Student: How does a nanobody grip a surface where greasy side chains and a strand's backbone lie among acidic residues? The target is a MOSC domain-containing protein from an unclassified Pseudoalteromonas.

Target sequence: MAVLCAIGFKHLKGGPIFEADKAKVTKAEGVNLGLPRKPSNRQVTILSLEQWLEACSALNITLPWFTRRANLLVSGIEFNAGHIGKVINIGDLQLLVTGETEPCYKMDWVHPGLSAALNCYFRAGVTCKVINNANIEVGNAMHITEQLSLF

Starting nanobody: QVQLVESGGGLVQAGGSLRLSCAASRRDIRILSTAWFRQAPGKEREFVAKIRTVFGTTTYGDSVKGRFTISRDNAEYLVYLQMDSLKPEDTAVYYCAAIRTASKSNDESKFAYWGQGTQVTVSS

A model of the two together, with the target as the first chain:
């Protein structure tokens, strides 16, 4: 079963990442704990714990999940191209999966080869757009559904 | 499926030291938080210490701060509780608990996996 493991946010662009156990997520601002993120295809980013650890294992290193600077860490799922266009559900929150996160070259400043290790198999996570306003909490169940309207 | 096993309990004189260990029945990379709780006879179970393994961040209950140290051996996936300057009030059954999130909460209801406990007795 997939689950929300951690929530990350920042107060400043390029600044340190902070963690919270709860967050409000809105269409207008994304994860509403620090620096707001206007609606876009990269409004909220989600990292799979398993895929993050695959990248670290490929380089024989150990790094904390917030090194990638994603908003949300989940476990119990590995992302792939088939998830693009689908809806990630975390508790009552719905997020449209818009694409694969492209790792910044600055990851190589953390460790040589890290950008390349992340730049395959969705190891850097997925990008999302917020569909509705909702509250989330670490431990919320997560699942993926189709983006189909109900009649 | 994950079972936790505590070891290192026993009898020790006040002022002494003891180190508890917590081992999982299998290595589980998804365990992100491991904590120790204790329960003295006739009392509610209380939080002792927690380590968030991905970050090494530790937190402590007020009654043990400065005397107890929680740590993790990343290579062996073992969690330790080093207990120094032990007092008779530290006498309790000590439980290891774990969860697959990095929650900051110390509430025992958040922990999914529990060991059977190990007895620590501190004589005066």
């Amino acid at each position: 079963m997939a689950v929300l493991c951690a929530i990350g946010f920042k107060h400043l662009k390029g600044g340190p990442i902070f963690e919270a156990d709860k967050a409000k997520v809105t269409k207008a601002e994304g994860v509403n704990l620090g620096l707001p993120r206007k609606p876009s295809n990269r409004q909220v980013t989600i990292l799979s714990l398993e895929q993050w650890l695959e990248a670290c294992s490929a380089l024989n290193i150990t790094l904390p999940w917030f090194t990638r600077r994603a908003n949300l860490l989940v476990s119990g799922i590995e992302f792939n191209a088939g998830h693009i266009g689908k809806v990630i559900n975390i508790g009552d929150l719905q997020l449209l999966v818009t694409g694969e996160t492209e790792p910044c070259y600055k990851m190589d400043w953390v460790h040589p080869g890290l950008s390349a290790a992340l730049n395959c198999y969705f190891r850097a996570g997925v990008t999302c757009k917020v569909i509705n306003n909702a509250n989330i909490e670490v431990g919320n169940a997560m699942h993926i559904t189709e983006q189909l309207s109900l009649f | 499926q994950v079972q936790l096993v505590e070891s290192g309990g026993g009898l020790v004189q006040a002022g002494g030291s003891l180190r508890l260990s917590c081992a999982a029945s299998r290595r589980d990379i998804r365990i992100l938080s491991t904590a120790w709780f204790r329960q003295a006879p006739g009392k509610e179970r209380e939080f002792v210490a927690k380590i968030r393994t991905v970050f090494g961040t530790t937190t402590y209950g007020d009654s043990v701060k400065g005397r107890f140290t929680i740590s993790r051996d990343n290579a062996e996936y073992l969690v330790y509780l080093q207990m120094d300057s032990l007092k008779p009030e530290d006498t309790a059954v000590y439980y290891c608990a774990a969860i697959r999130t990095a929650s900051k909460s110390n509430d025992e209801s958040k922990f999914a996996y529990w060991g059977q406990g190990t007895q620590v007795t501190v004589s005066s």

Tutor: It has to cover the nonpolar patches while giving the polar groups partners. The structures and outcomes here are all computed, so each verdict reflects a predicted interface and no experiment. Numbering runs sequentially along each chain, with no antibody scheme. Each candidate is compared with the template, the best design so far.

Student: What happens with A102→F in the binder's CDR3, where alanine makes a backbone-to-backbone hydrogen bond with the target's C5?

Tutor: It scores below the template. The model cannot place this candidate reliably, so blaming the ring's bulk would be a guess.

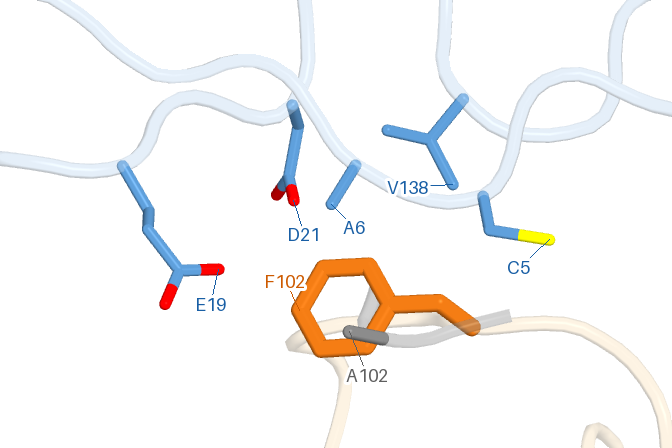
A102→F near target C5, A6, E19, D21 and V138, with the old side chain gray, the new one orange and target residues blue. Only one of the repeated predictions is pictured each time, with dashes for its possible hydrogen bonds; the discussion ignores those that don't recur across predictions.

Student: In CDR1, I29 rests against the target's helix residue L53. What about I29→M?

Tutor: Weaker binding is predicted, with an uncertain pose. Perhaps flexible methionine covers the leucine less well than branched isoleucine.

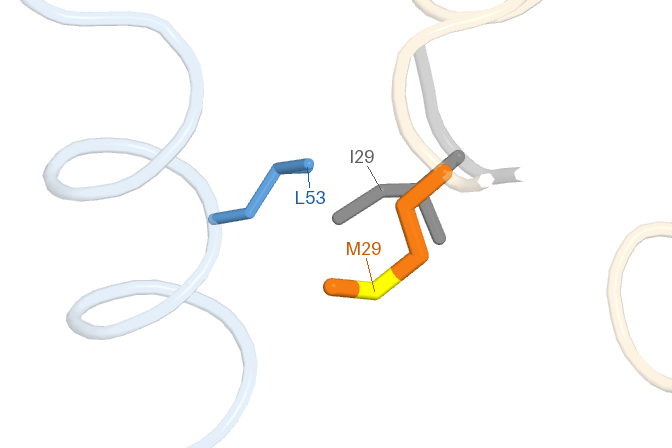
I29→M beside target L53.

Student: And R52→T in CDR2? The arginine forms a salt bridge with the target's E19.

Tutor: That scores below the template, again without a trustworthy structure. Threonine is short and neutral, so losing the charge pair is the likely cost.

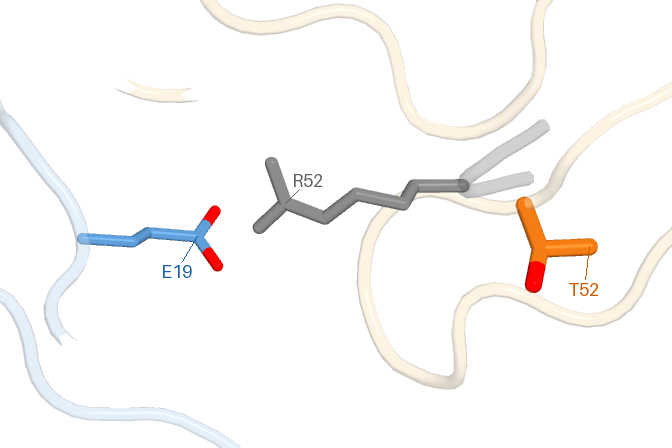
R52→T beside target E19.

Student: Suppose we take A102→G, at the residue whose backbone bonds to the target's C5.

Tutor: This candidate scores far above the template and takes its place. The C5 bond remains. Binder R30 trades its salt bridge with target E50 for hydrogen bonds and packing at S75, while binder F55 leaves target F66. Glycine may let the loop settle more comfortably against the strand.

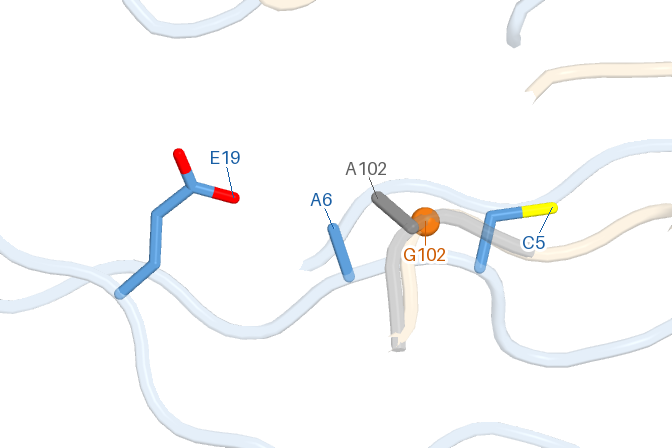
A102→G with target C5, A6 and E19.

Student: In this template, CDR2's F55 lies against target A6, E19, W65 and L73. How does F55→L fare?

Tutor: It is predicted to bind much more weakly. Leucine retains only W65. The binder also loses R30's hydrogen bonds to target S75 and K110's salt bridge to target E137. Leucine seems too small to span the patch.

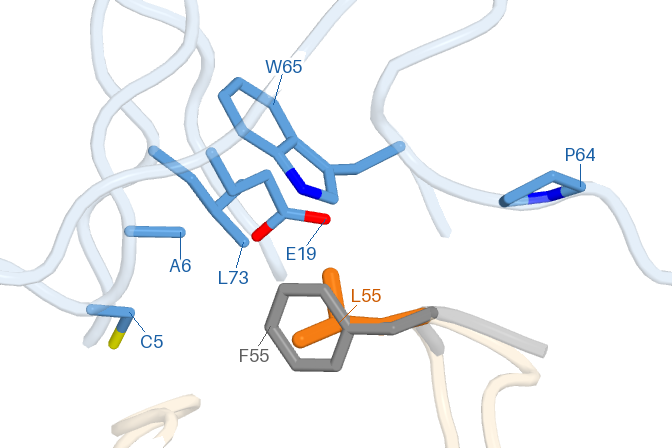
F55→L among target C5, A6, E19, P64, W65 and L73.

Student: What about F55→V, in place of that same ring?

Tutor: Valine falls far below the template. Its pose is too uncertain to read, but the result fits a need for a broad side chain.

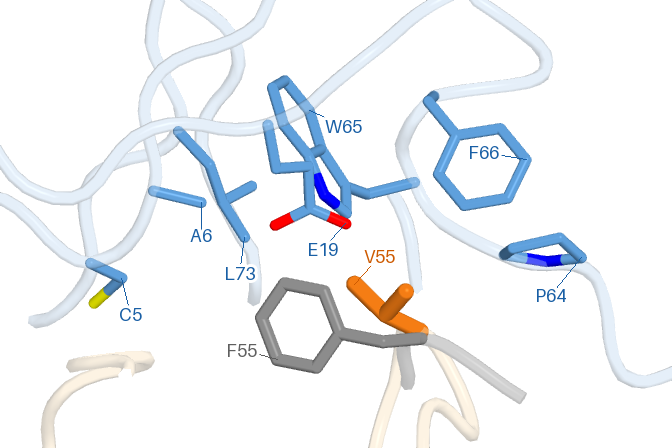
F55→V among target C5, A6, E19, P64, W65, F66 and L73.

Student: And F55→W there?

Tutor: Tighter binding is predicted, so W55 is carried forward. It keeps target A6, E19 and W65, exchanges L73 for F66, and hydrogen-bonds to E19. Neighboring binder V54 shifts onto target P64, giving up L49 and a backbone bond with W65. Tryptophan probably suits this mixed patch by offering both a wide face and an NH donor.

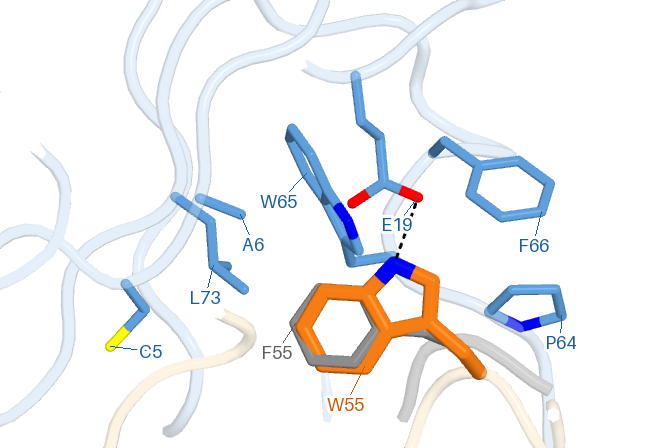
F55→W among target C5, A6, E19, P64, W65, F66 and L73.

Student: CDR3's K104 touches target E19 and D21. It hydrogen-bonds to E19's backbone, and its own backbone bonds to D21. What does K104→L do?

Tutor: It scores above the template and becomes the new one. Leucine gives up the bond to E19, keeps the other contacts and adds target A20. Despite the nearby acids, lysine has no salt bridge here, so compact nonpolar packing may be worth more than its charge.

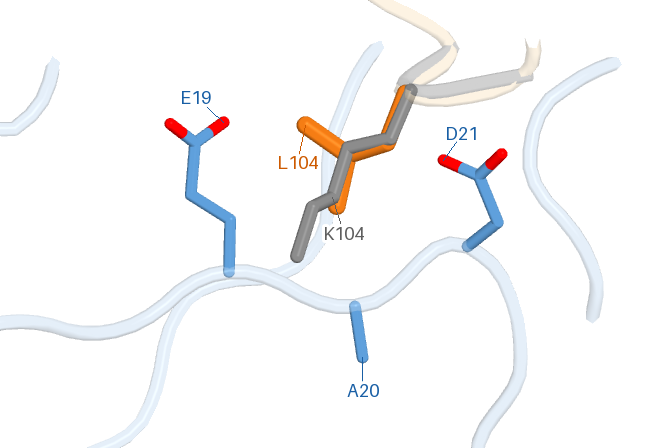
K104→L beside target E19, A20 and D21.

Student: With W55 and L104 in place, what about G102→F? Glycine has the backbone bond to target C5.

Tutor: The two score about level, and glycine stays. Phenylalanine preserves the bond and reaches target A6, W65 and L73. Binder W55 moves toward target L63 and P64, losing F66 and its E19 hydrogen bond, so gains and losses may cancel. Phenylalanine scores below alanine in the starting design, which suggests that its effect depends on the neighbors.

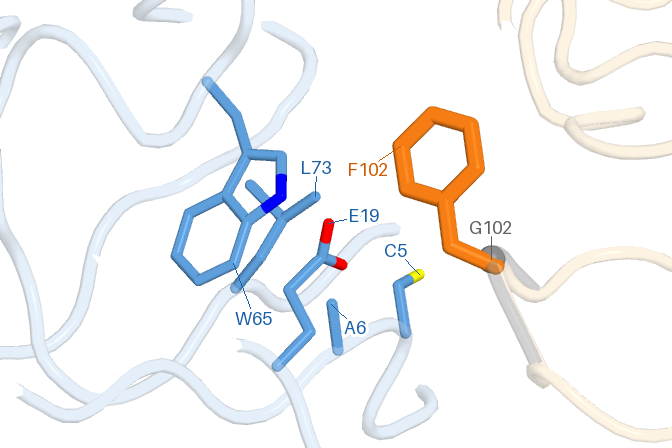
G102→F with target C5, A6, E19, W65 and L73.

Student: Next door, T101 sits against target C5 and V138. How does T101→I compare?

Tutor: Predicted binding is much weaker. Isoleucine touches V138 and G139 but leaves C5, and the bridge from binder K110 to target E137 disappears, though W55 gains target L73. The larger, hydroxyl-free side chain may displace CDR3.

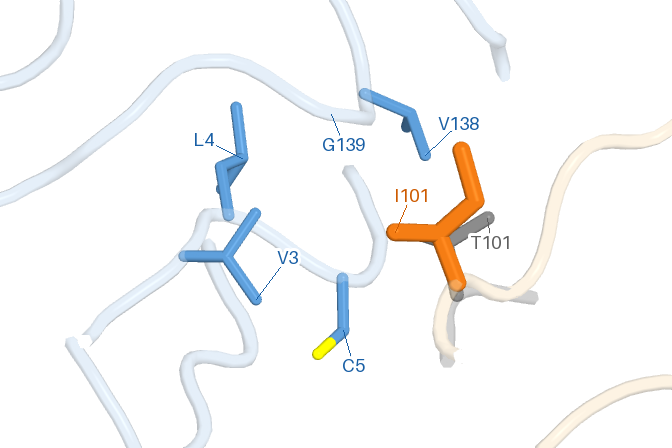
T101→I with target V3, L4, C5, V138 and G139.

Student: Here CDR1's R30 has a salt bridge to target E50, a hydrogen bond to M1's backbone, and both packing and a hydrogen bond with S75. What about R30→L?

Tutor: It comes in below the template. Leucine touches only target L49, and that nonpolar contact apparently cannot make up for arginine's polar network.

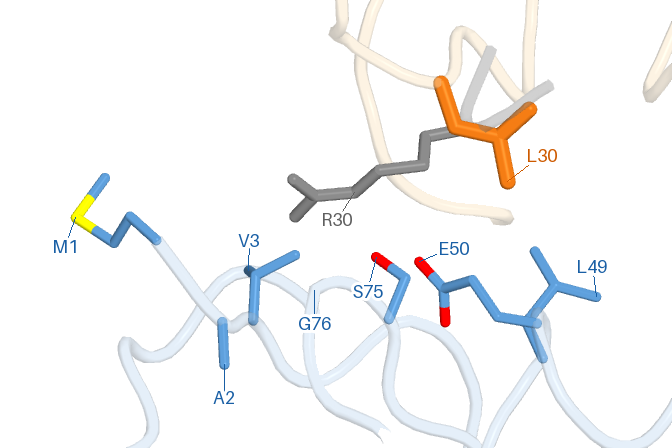
R30→L with target M1, A2, V3, L49, E50, S75 and G76.

Student: L104 covers target E19, A20 and D21, with its backbone bonded to D21. What happens with L104→R?

Tutor: The candidate is predicted to bind more weakly. Arginine keeps the E19 and D21 contacts but loses A20 and forms no salt bridge. As with lysine, being near acids does not seem enough to reward a positive charge.

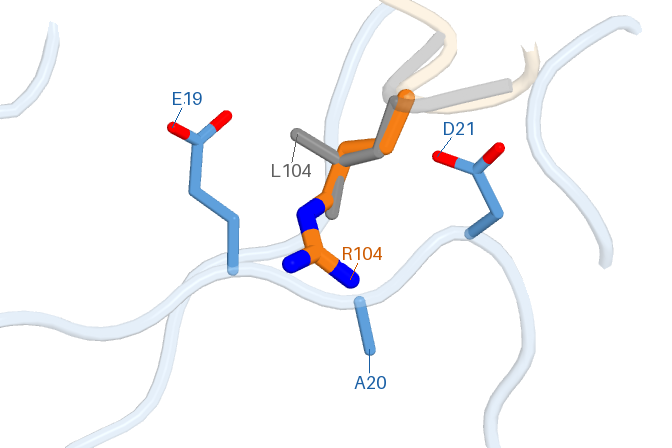
L104→R beside target E19, A20 and D21.

Student: What about T101→F, where threonine meets target C5 and V138?

Tutor: It scores far below the template. The ring keeps both contacts and adds G139, so contacts alone don't explain the drop. Together with isoleucine, it suggests that this spot needs a small residue, threonine's hydroxyl, or both.

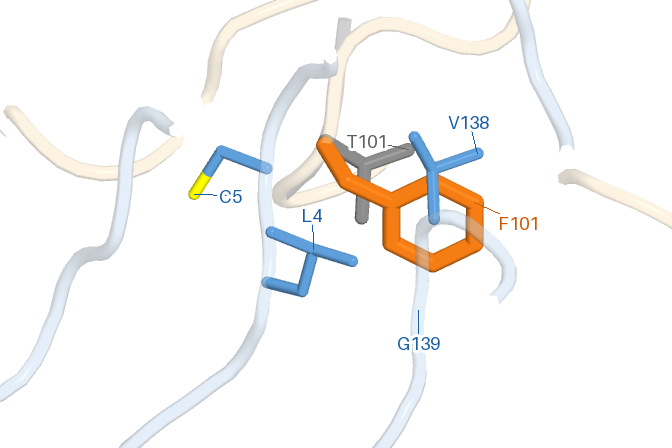
T101→F with target L4, C5, V138 and G139.

Student: And L104→F, replacing the leucine over target E19, A20 and D21?

Tutor: Phenylalanine scores below leucine. It holds E19 and D21 but misses A20, as lysine and arginine do. Shape therefore seems to matter beyond being nonpolar.

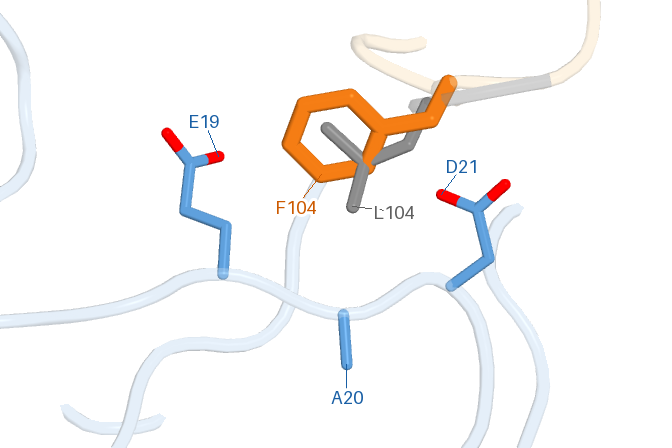
L104→F beside target E19, A20 and D21.

Student: CDR3's S103 hydrogen-bonds to target D21. How does S103→G fare?

Tutor: The prediction is weaker binding. Glycine only grazes target C5, D21 and V138, although binder W55 picks up target L73. Losing the hydroxyl's bond is the likely cause, perhaps along with a looser loop.

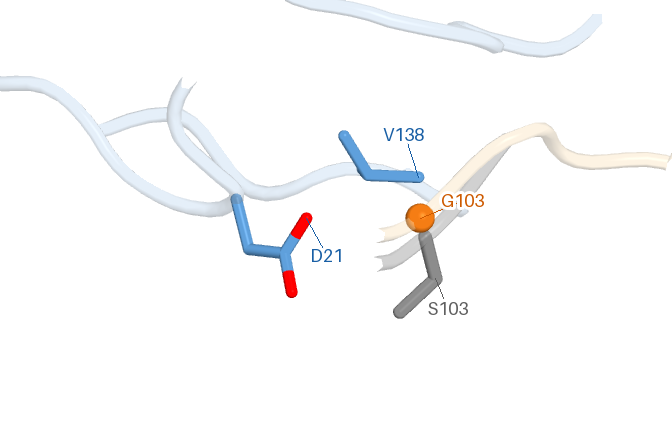
S103→G with target D21 and V138.

Student: R100, also in CDR3, just brushes target V3, C5 and S75. What about R100→Y?

Tutor: That scores below the template. Tyrosine makes the same faint contacts, while binder R30 loses a hydrogen bond to target S75 and W55 gains target L73. The effect may be indirect, since the contacts at position 100 do not account for it.

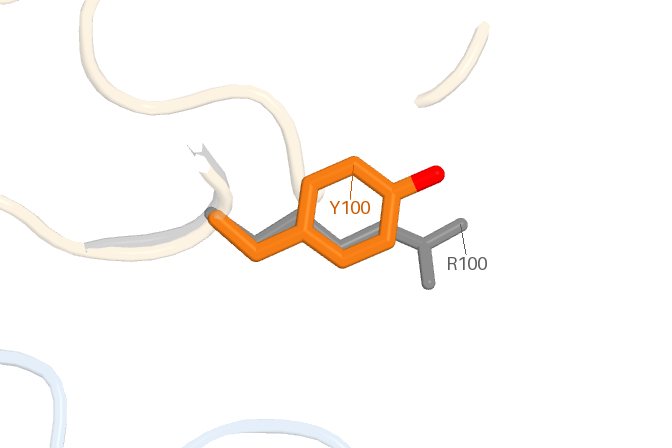
Close-up of R100→Y, with no target residue near enough to be drawn.

Student: Which design comes out best overall?

Tutor: The one carrying A102→G, F55→W and K104→L. It scores far above the starting nanobody, and its interface is modelled with confidence.

Final nanobody: QVQLVESGGGLVQAGGSLRLSCAASRRDIRILSTAWFRQAPGKEREFVAKIRTVWGTTTYGDSVKGRFTISRDNAEYLVYLQMDSLKPEDTAVYYCAAIRTGSLSNDESKFAYWGQGTQVTVSS

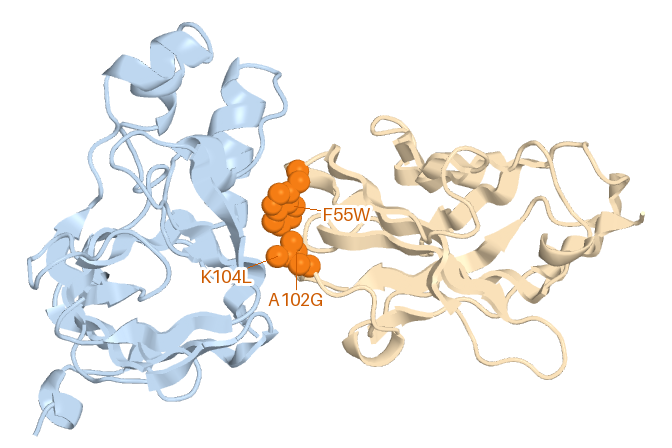
The whole final complex, with the target pale blue, the binder pale orange and side chains that differ from the start as orange spheres.

Student: So what does this target want from a binder?

Tutor: The predictions favor a CDR3 that meets the target's C5 backbone to backbone, with glycine at 102, though phenylalanine ties in the final setting. Around it they favor threonine at 101 against C5 and V138, serine at 103 bonding to D21, and leucine at 104 reaching A20. In CDR2 they favor a large aromatic at 55, best of all tryptophan, which covers the target's W65 and F66 and bonds to E19.

The binder's R30 and R52 supply positive partners for target E50 and E19, and I29 covers target L53. Its R100 is worth keeping despite little direct contact. Binder L32, V54, S105 and K110 also meet the target, but no candidate varies them.

The predictions argue against smaller aliphatic residues at 55, larger nonpolar ones at 101, and long cations or phenylalanine at 104. They also warn against stripping the polar side chains from 30, 52 and 103, which already have partners on the target.